User: The target is the putative L,D-transpeptidase ErfK/SrfK from Alphaproteobacteria, possibly a single domain of it: MTFLTRRAAVLTSLAAATLPNLTFAHAYALPDRFLPQLVNTYRTDWVPGSVHVVPDDFFLYFMLEDGMAIRYGVGVGREGLYEAGSFNVARKAEWPRWRPTNAMIRREPEKYARFADGVPGGPGNPLGARALYLYDDDGRDTYLRIHGTNEPRTIGFAVSNGCARLTNDHVSDLYDRVQIGARVHLYPKTASS

The starting design is a 63-residue minibinder: PDLELLERLAKKYGIKIWVEKPPGFPDGKERYRFTMPLDASPEDVKIVRRIFNELREVLQRQQ

Folding the sequences together gives this model.
Amino acid sequence: MTFLTRRAAVLTSLAAATLPNLTFAHAYALPDRFLPQLVNTYRTDWVPGSVHVVPDDFFLYFMLEDGMAIRYGVGVGREGLYEAGSFNVARKAEWPRWRPTNAMIRREPEKYARFADGVPGGPGNPLGARALYLYDDDGRDTYLRIHGTNEPRTIGFAVSNGCARLTNDHVSDLYDRVQIGARVHLYPKTASS
Amino acid sequence: PDLELLERLAKKYGIKIWVEKPPGFPDGKERYRFTMPLDASPEDVKIVRRIFNELREVLQRQQ
Repeated sequence: MTFLTRRAAVLTSLAAATLPNLTFAHAYALPDRFLPQLVNTYRTDWVPGSVHVVPDDFFLYFMLEDGMAIRYGVGVGREGLYEAGSFNVARKAEWPRWRPTNAMIRREPEKYARFADGVPGGPGNPLGARALYLYDDDGRDTYLRIHGTNEPRTIGFAVSNGCARLTNDHVSDLYDRVQIGARVHLYPKTASS
Repeated sequence: PDLELLERLAKKYGIKIWVEKPPGFPDGKERYRFTMPLDASPEDVKIVRRIFNELREVLQRQQ
């Protein structure tokens, strides 16, 4: 059974290779487990419409009914840039403008000071195609973002500067589903030795 | 559980099935996991979910 399914998938891939998408054949192919999929979580306590980021597994779950979810692959922030907690989505933006925080500029002025006036949305922008802006319960911007990237090789790793990043195609799908006010739960990383 | 129906739906959707600990579960127990494509019909998703819940109950009685 497994071999027949694998063989059928290969034949389907060969048919797709004759389309305009062949020009992307040299791009990094994200591992299949990080493609968006419907999964069962068994978490009926995870409220429909909420977002759950499990950094140890490099997955984000958008909750549907009855413990079902859409699971996305993510990259997460490296040490000090990922903060666990519960938040809400207060803003959403397509092709967001980006500016480093004043703290980032103070710590690394050679790297960030030239961006103090902001970077318009587009190819050079580290937030990619979409951003979800996380606020705390007091209505304050936490500067935590769930956002896109054009660096798919960072999915599955804790090397990013943001709290959670998805490929631009995957964040665009998530963006269309997430409502303003949605709860976002960023789970603690397990300590590494 | 209706394993014949599950087999037909698995062929239809290319369902992947495995056993692991779900994310964030504190009890350490393994569970049947499955994935389906995003465009699967809601009716078929409900059927598959029901079958997996029945499988979970059978496994719990055997433990």

Where does it sit on the target?

Reply: Binder residues 31 to 36, its second strand, run alongside target residues 37 to 42 and form backbone hydrogen bonds with them. The binder loop before that strand meets target Tyr42, Arg43 and Tyr61, while the binder's second helix reaches target Tyr42, Asp66 and Met68. All structures and outcomes here are computed predictions, with no laboratory measurement behind them.

User: Each candidate makes one or more swaps in the best binder so far, the incumbent. Where does Phe52Tyr stand relative to the start?

Reply: Behind it in predicted binding. Binder Phe52, in the second helix, only grazes target Tyr42, and with tyrosine there the binder cannot be placed reliably. The added hydroxyl may be hard to accommodate, but so slight a contact explains little.

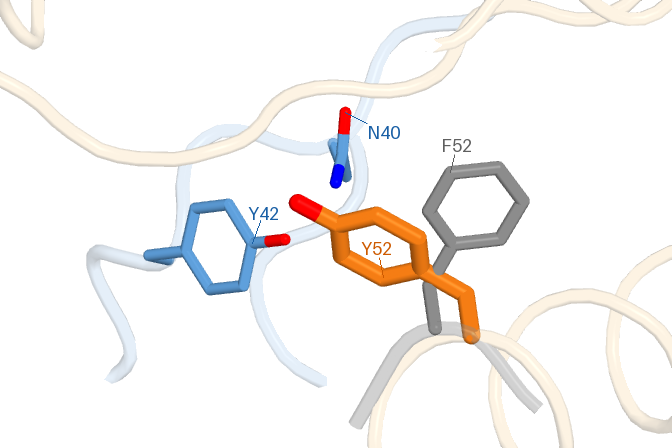
Phe52Tyr is laid onto the earlier pose, with the old side chain gray, the new one orange, and target Asn40 and Tyr42 blue. In every panel, a dashed line is a polar contact in that particular model; only those that persist from model to model count as bonds in the text.

User: How would binding shift with Arg49Glu?

Reply: It is predicted to weaken. From the second helix, binder Arg49 forms a salt bridge with target Asp66 and rests against target Met68. The candidate has no dependable pose, plausibly because glutamate turns that attraction into repulsion.

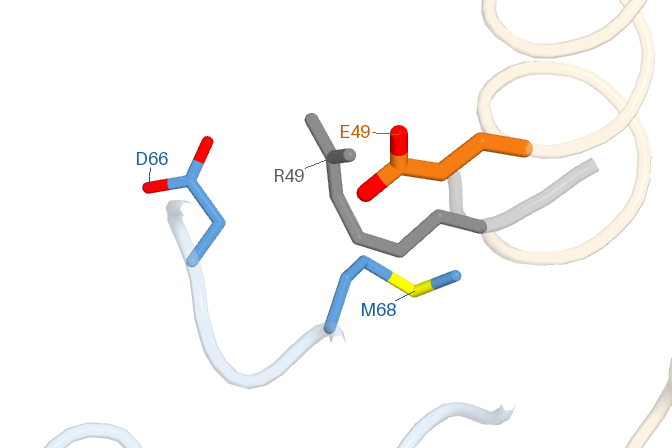
Arg49Glu is shown with target Asp66 and Met68.

User: Quick check on Arg31Ala/Arg56Ile: gain, loss, or wash?

Reply: A predicted loss. Binder Arg31 on the second strand and Arg56 on the second helix both lean on target Tyr42, as long arginine side chains often do with aromatic rings. Without them the placement is uncertain, though either swap could be responsible.

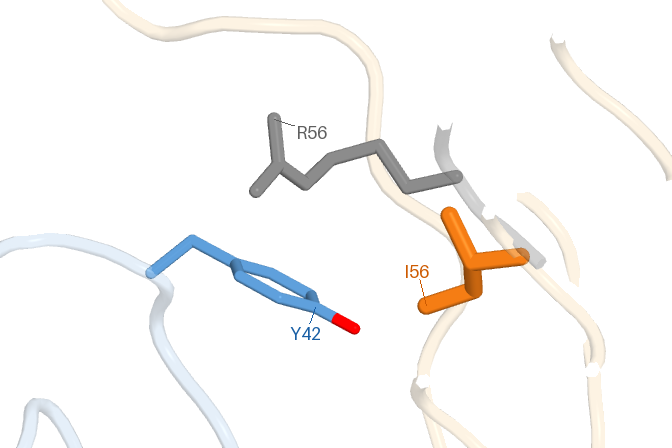
Arg56Ile is shown with target Tyr42.

User: Is Gly24Tyr expected to enhance or reduce affinity?

Reply: It is expected to enhance it, and this candidate becomes the incumbent. Gly24, in the binder loop, has a backbone hydrogen bond to target Arg43, whereas Tyr24 holds no consistent target contact. The contacts therefore don't explain the gain, although replacing a flexible glycine might steady the loop.

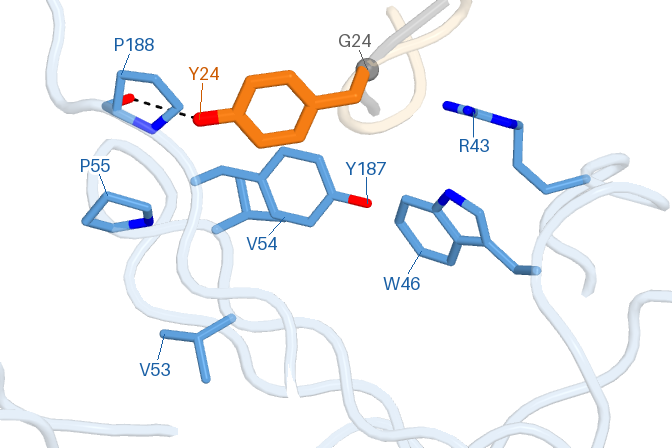
Gly24Tyr is shown with target residues including Arg43, Trp46, Val54 and Tyr187.

User: Where does Tyr24Gly/Arg31Lys stand against that incumbent?

Reply: Far behind in predicted binding, with no trustworthy pose. One swap undoes the favorable loop change, and the other keeps a positive charge beside target Tyr42 but gives up arginine's flat guanidinium group. The reversal probably contributes, while lysine's share is unclear.

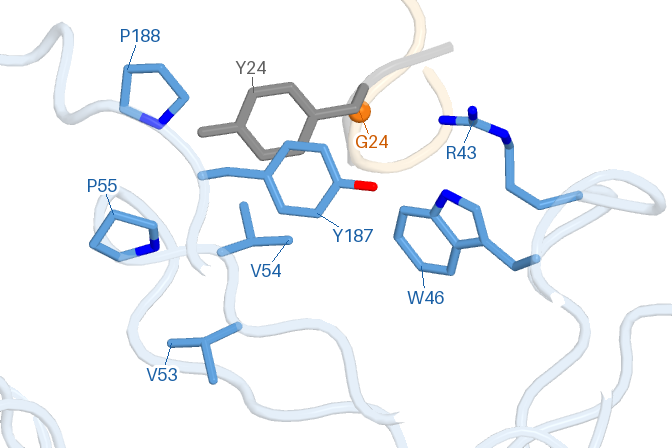
Tyr24Gly is shown with target residues including Arg43, Trp46, Val54 and Tyr187.

User: What happens to binding if the binder takes on Phe25Asn?

Reply: It is expected to weaken. In the incumbent, binder loop residue Phe25 lies against target Tyr42. Asparagine is smaller and polar, so it may supply too little nonpolar surface, and the candidate finds no convincing position on the target.

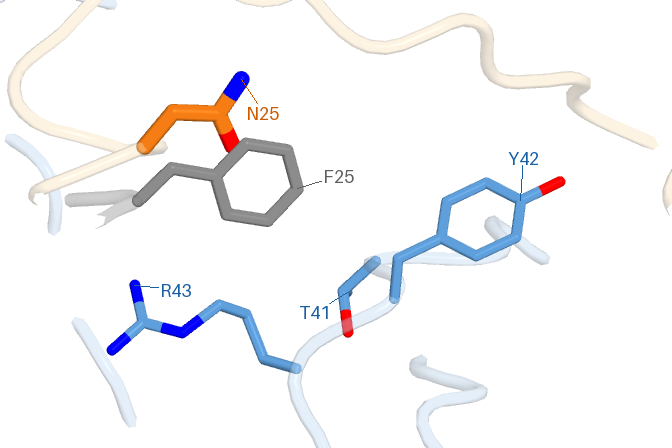
Phe25Asn is shown with target Thr41, Tyr42 and Arg43.

User: Is Met36Trp a gain, a loss, or a wash?

Reply: A large predicted loss. Binder Met36, on the second strand, shares a backbone hydrogen bond with target Leu38, and the tryptophan version has no reliable pose. Tryptophan offers the same backbone groups, so its bulky rings may be keeping the strands from pairing.

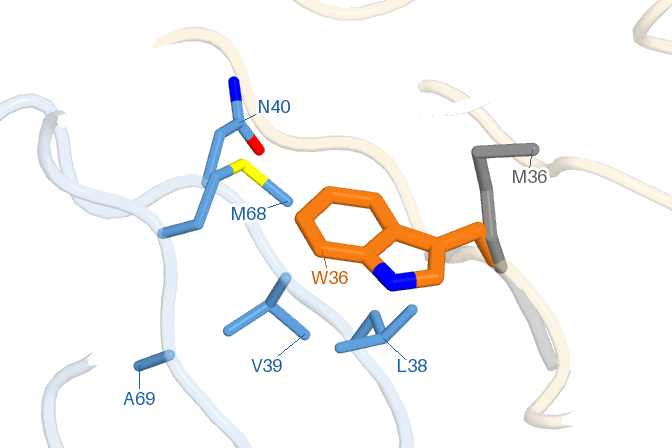
Met36Trp is laid onto the earlier pose near target Leu38, Val39, Asn40 and Met68.

User: Should Trp18Ala raise or lower affinity?

Reply: It is expected to lower it. Binder Trp18, on the first strand, only brushes target Arg71, yet alanine leaves the binder's placement unresolved. That faint contact hardly accounts for the result; perhaps the large ring also supports the binder's own fold.

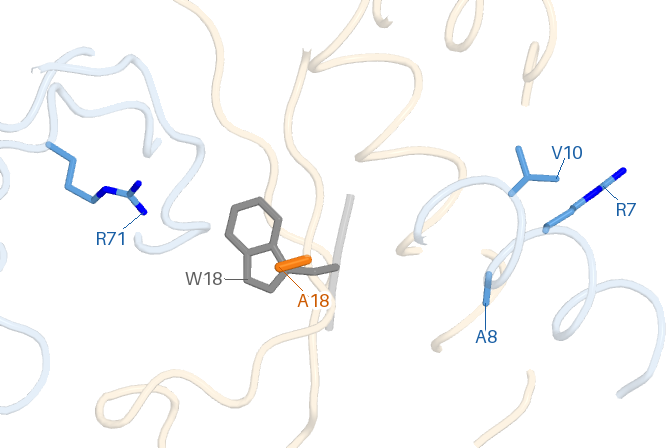
Trp18Ala is shown with target Arg7, Ala8, Val10 and Arg71.

User: How does Met36Tyr compare with the incumbent?

Reply: It falls far behind in predicted binding. The incumbent's backbone pairing with target Leu38 gives way to an uncertain pose. With both tyrosine and tryptophan faring badly, this strand position seems to suit a slim, flexible side chain better than a rigid ring.

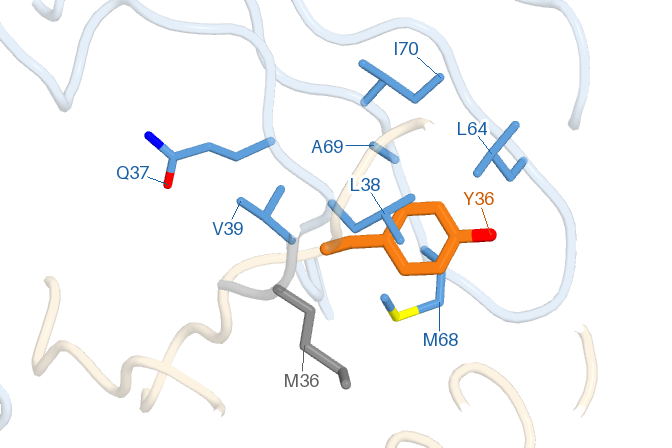
Met36Tyr is laid onto the earlier pose near target Gln37, Leu38, Met68 and Ile70.

User: How would binding respond to Tyr24Ile?

Reply: It is predicted to weaken sharply. Binder Tyr24 has no persistent target partner in the incumbent, and the isoleucine version cannot be placed with confidence, so contacts offer no explanation. Hydrophobicity alone appears insufficient, and branching next to the backbone may suit this loop poorly.

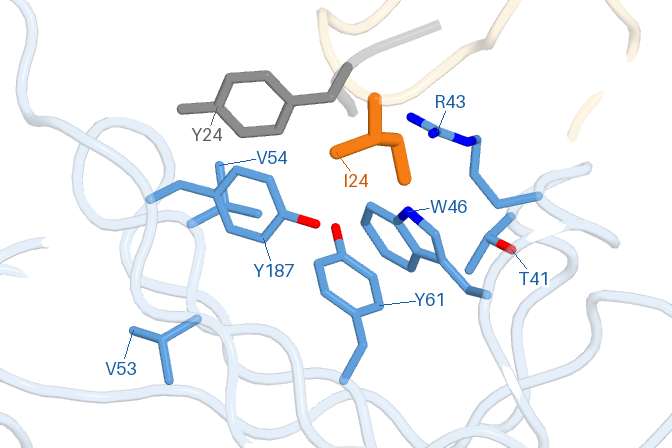
Tyr24Ile is shown with target residues including Thr41, Trp46, Tyr61 and Tyr187.

User: Gain, loss, or wash for Lys16Phe/Phe25Asp?

Reply: A large predicted loss, without a settled pose. Binder Lys16, on the first strand, has no regular target contact, while binder Phe25 touches target Tyr42. Putting a small charged group against that ring could be costly, but the two swaps cannot be separated here.

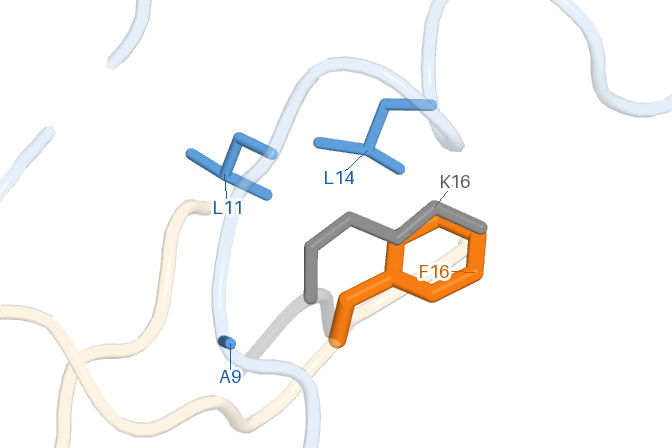
Lys16Phe is shown with target Ala9, Leu11 and Leu14.

User: Is Arg31Gly/Leu38Lys expected to help or hurt affinity?

Reply: It is expected to hurt greatly. Binder Arg31 rests on target Tyr42, and binder Leu38, in the loop after the second strand, nestles against target Pro36, Gln37, Leu38 and Ile70. No clear pose emerges after the swaps. Glycine may loosen the strand, lysine may bring charge into a mostly nonpolar patch, or both.

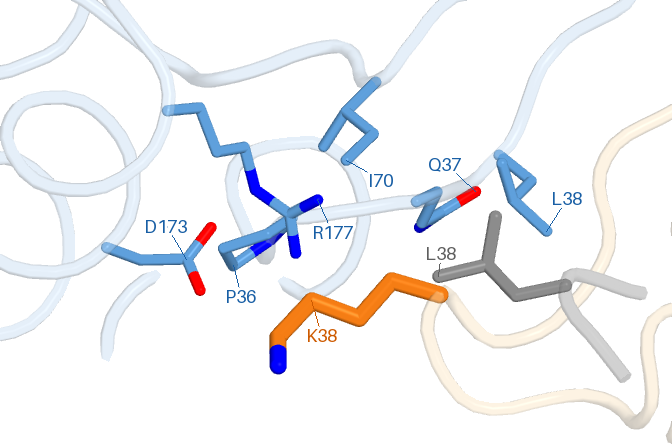
Leu38Lys is shown with target residues including Pro36, Gln37, Leu38 and Ile70.

User: Where does Phe25Leu stand relative to the incumbent?

Reply: Far ahead in predicted binding, so it is carried forward alongside Gly24Tyr. Where binder Phe25 lies against target Tyr42, Leu25 lies against target Arg43, and the pose shifts. Binder Pro23 now meets target Asp57, and binder Tyr24 both touches target Thr41 and hydrogen-bonds to its backbone. A smaller side chain that stays hydrophobic, unlike asparagine or aspartate, may let the whole loop seat better.

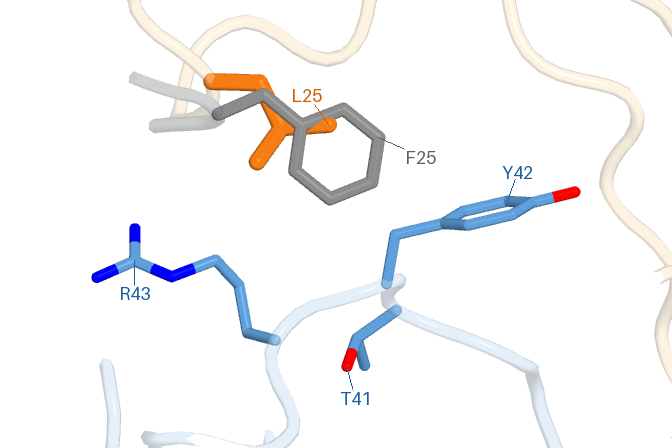
Phe25Leu is shown with target Thr41, Tyr42 and Arg43.

User: How would binding shift with Arg49Leu?

Reply: It is predicted to weaken greatly, and the pose becomes doubtful. Leucine could in principle replace binder Arg49's contact with target Met68, but not its salt bridge to target Asp66. Together with the glutamate result, this suggests that positive charge and reach matter here.

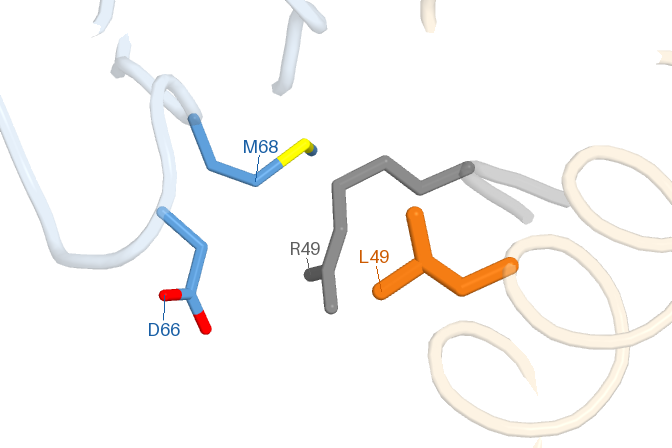
Arg49Leu is shown with target Asp66 and Met68.

User: Quick check on Pro1Met: gain, loss, or wash?

Reply: Roughly a wash in the prediction, so the incumbent stays. Neither proline nor methionine at the binder's N-terminus keeps hold of the target, which fits the lack of effect.

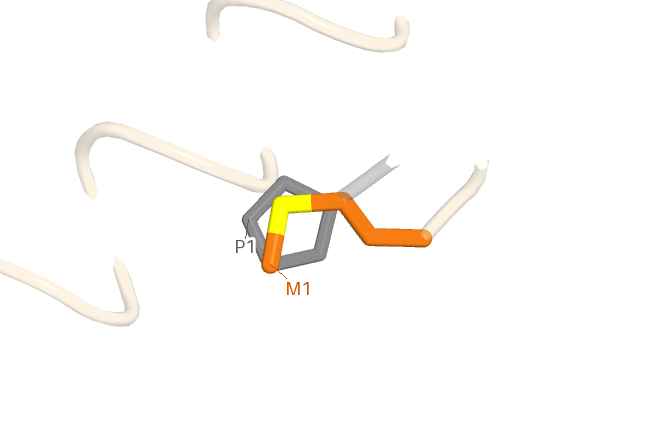
Pro1Met is shown with the old binder laid onto the new pose and no target residue close enough to draw.

User: Is Arg31Leu expected to enhance or reduce affinity?

Reply: It is expected to reduce it greatly. Binder Arg31 lies against target Tyr42, and leucine leaves no credible pose. This swap isolates position 31, and it suggests that a shorter, purely nonpolar side chain cannot replace arginine beside that ring.

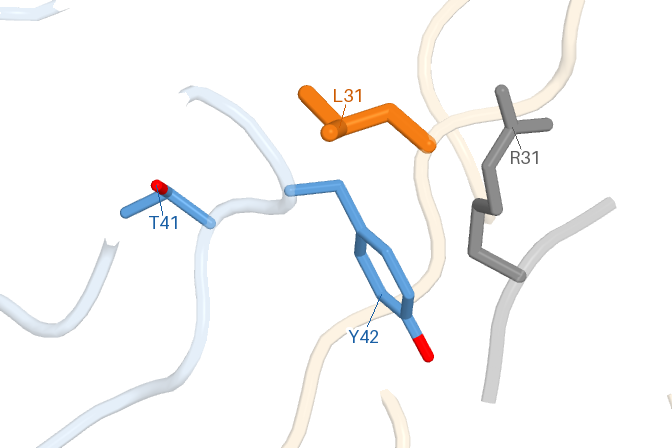
Arg31Leu is laid onto the earlier pose near target Thr41 and Tyr42.

User: Where does Leu38Ile/Arg56Asn stand against the incumbent?

Reply: Ahead in predicted binding, and both swaps are kept. Binder Ile38 still meets target Pro36 and Gln37 but gives up leucine's contacts with target Leu38 and Ile70. Binder Asn56 touches target Tyr42 as arginine does, and binder Tyr24 gains contact with target Tyr187. A subtle resettling may favor that loop, though neither swap can be credited alone.

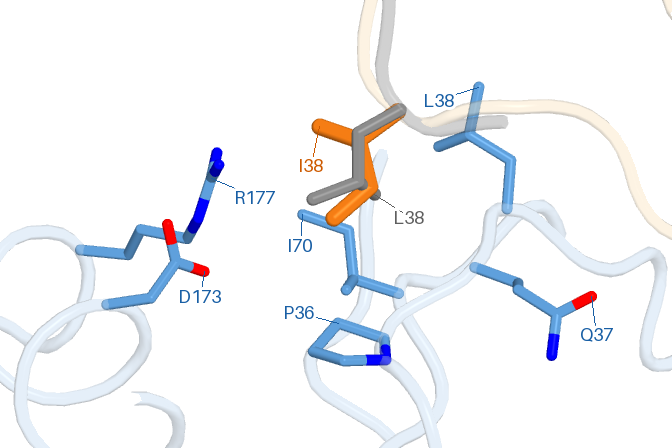
Leu38Ile is shown with target residues including Pro36, Gln37, Leu38 and Ile70.

User: Which design is best overall?

Reply: The one carrying Gly24Tyr/Phe25Leu/Leu38Ile/Arg56Asn, which has a confidently modelled interface and is predicted to bind far better than the start. Its sequence is: PDLELLERLAKKYGIKIWVEKPPYLPDGKERYRFTMPIDASPEDVKIVRRIFNELNEVLQRQQ

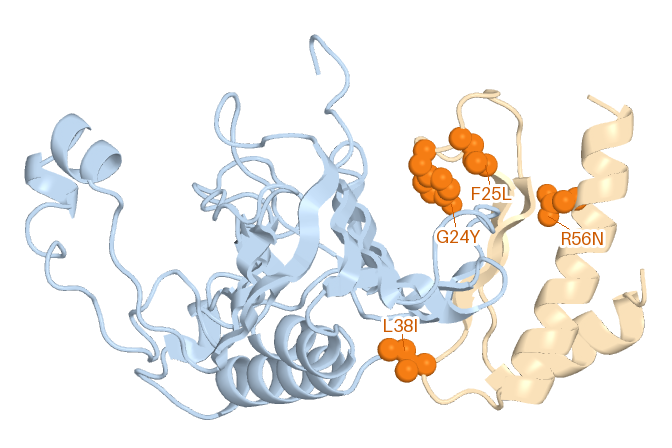
The whole final complex is shown with the target pale blue, the binder pale orange, and side chains that differ from the start as orange spheres.

User: What does this target want from a binder?

Reply: The predictions favor a binder strand whose backbone bonds to target Leu38, Asn40 and Tyr42. On it, they favor Arg31 against target Tyr42 and flexible Met36 beside target Leu38. From the binder's helix, they favor Arg49 pairing with target Asp66.

In the binder loop, they favor compact, hydrophobic leucine at 25 against target Arg43, and tyrosine at 24. In the final model that tyrosine hydrogen-bonds to target Thr41 and Arg43 and sits among target Trp46, Val54, Tyr61 and Tyr187. Binder Ile38 and Asn56 are supported only as a pair, and binder Trp18 and Phe52 appear worth keeping despite their faint contacts.

The predictions argue against aromatic rings at binder position 36, glutamate or leucine at 49, leucine at 31, glycine or isoleucine at 24, and small polar residues at 25.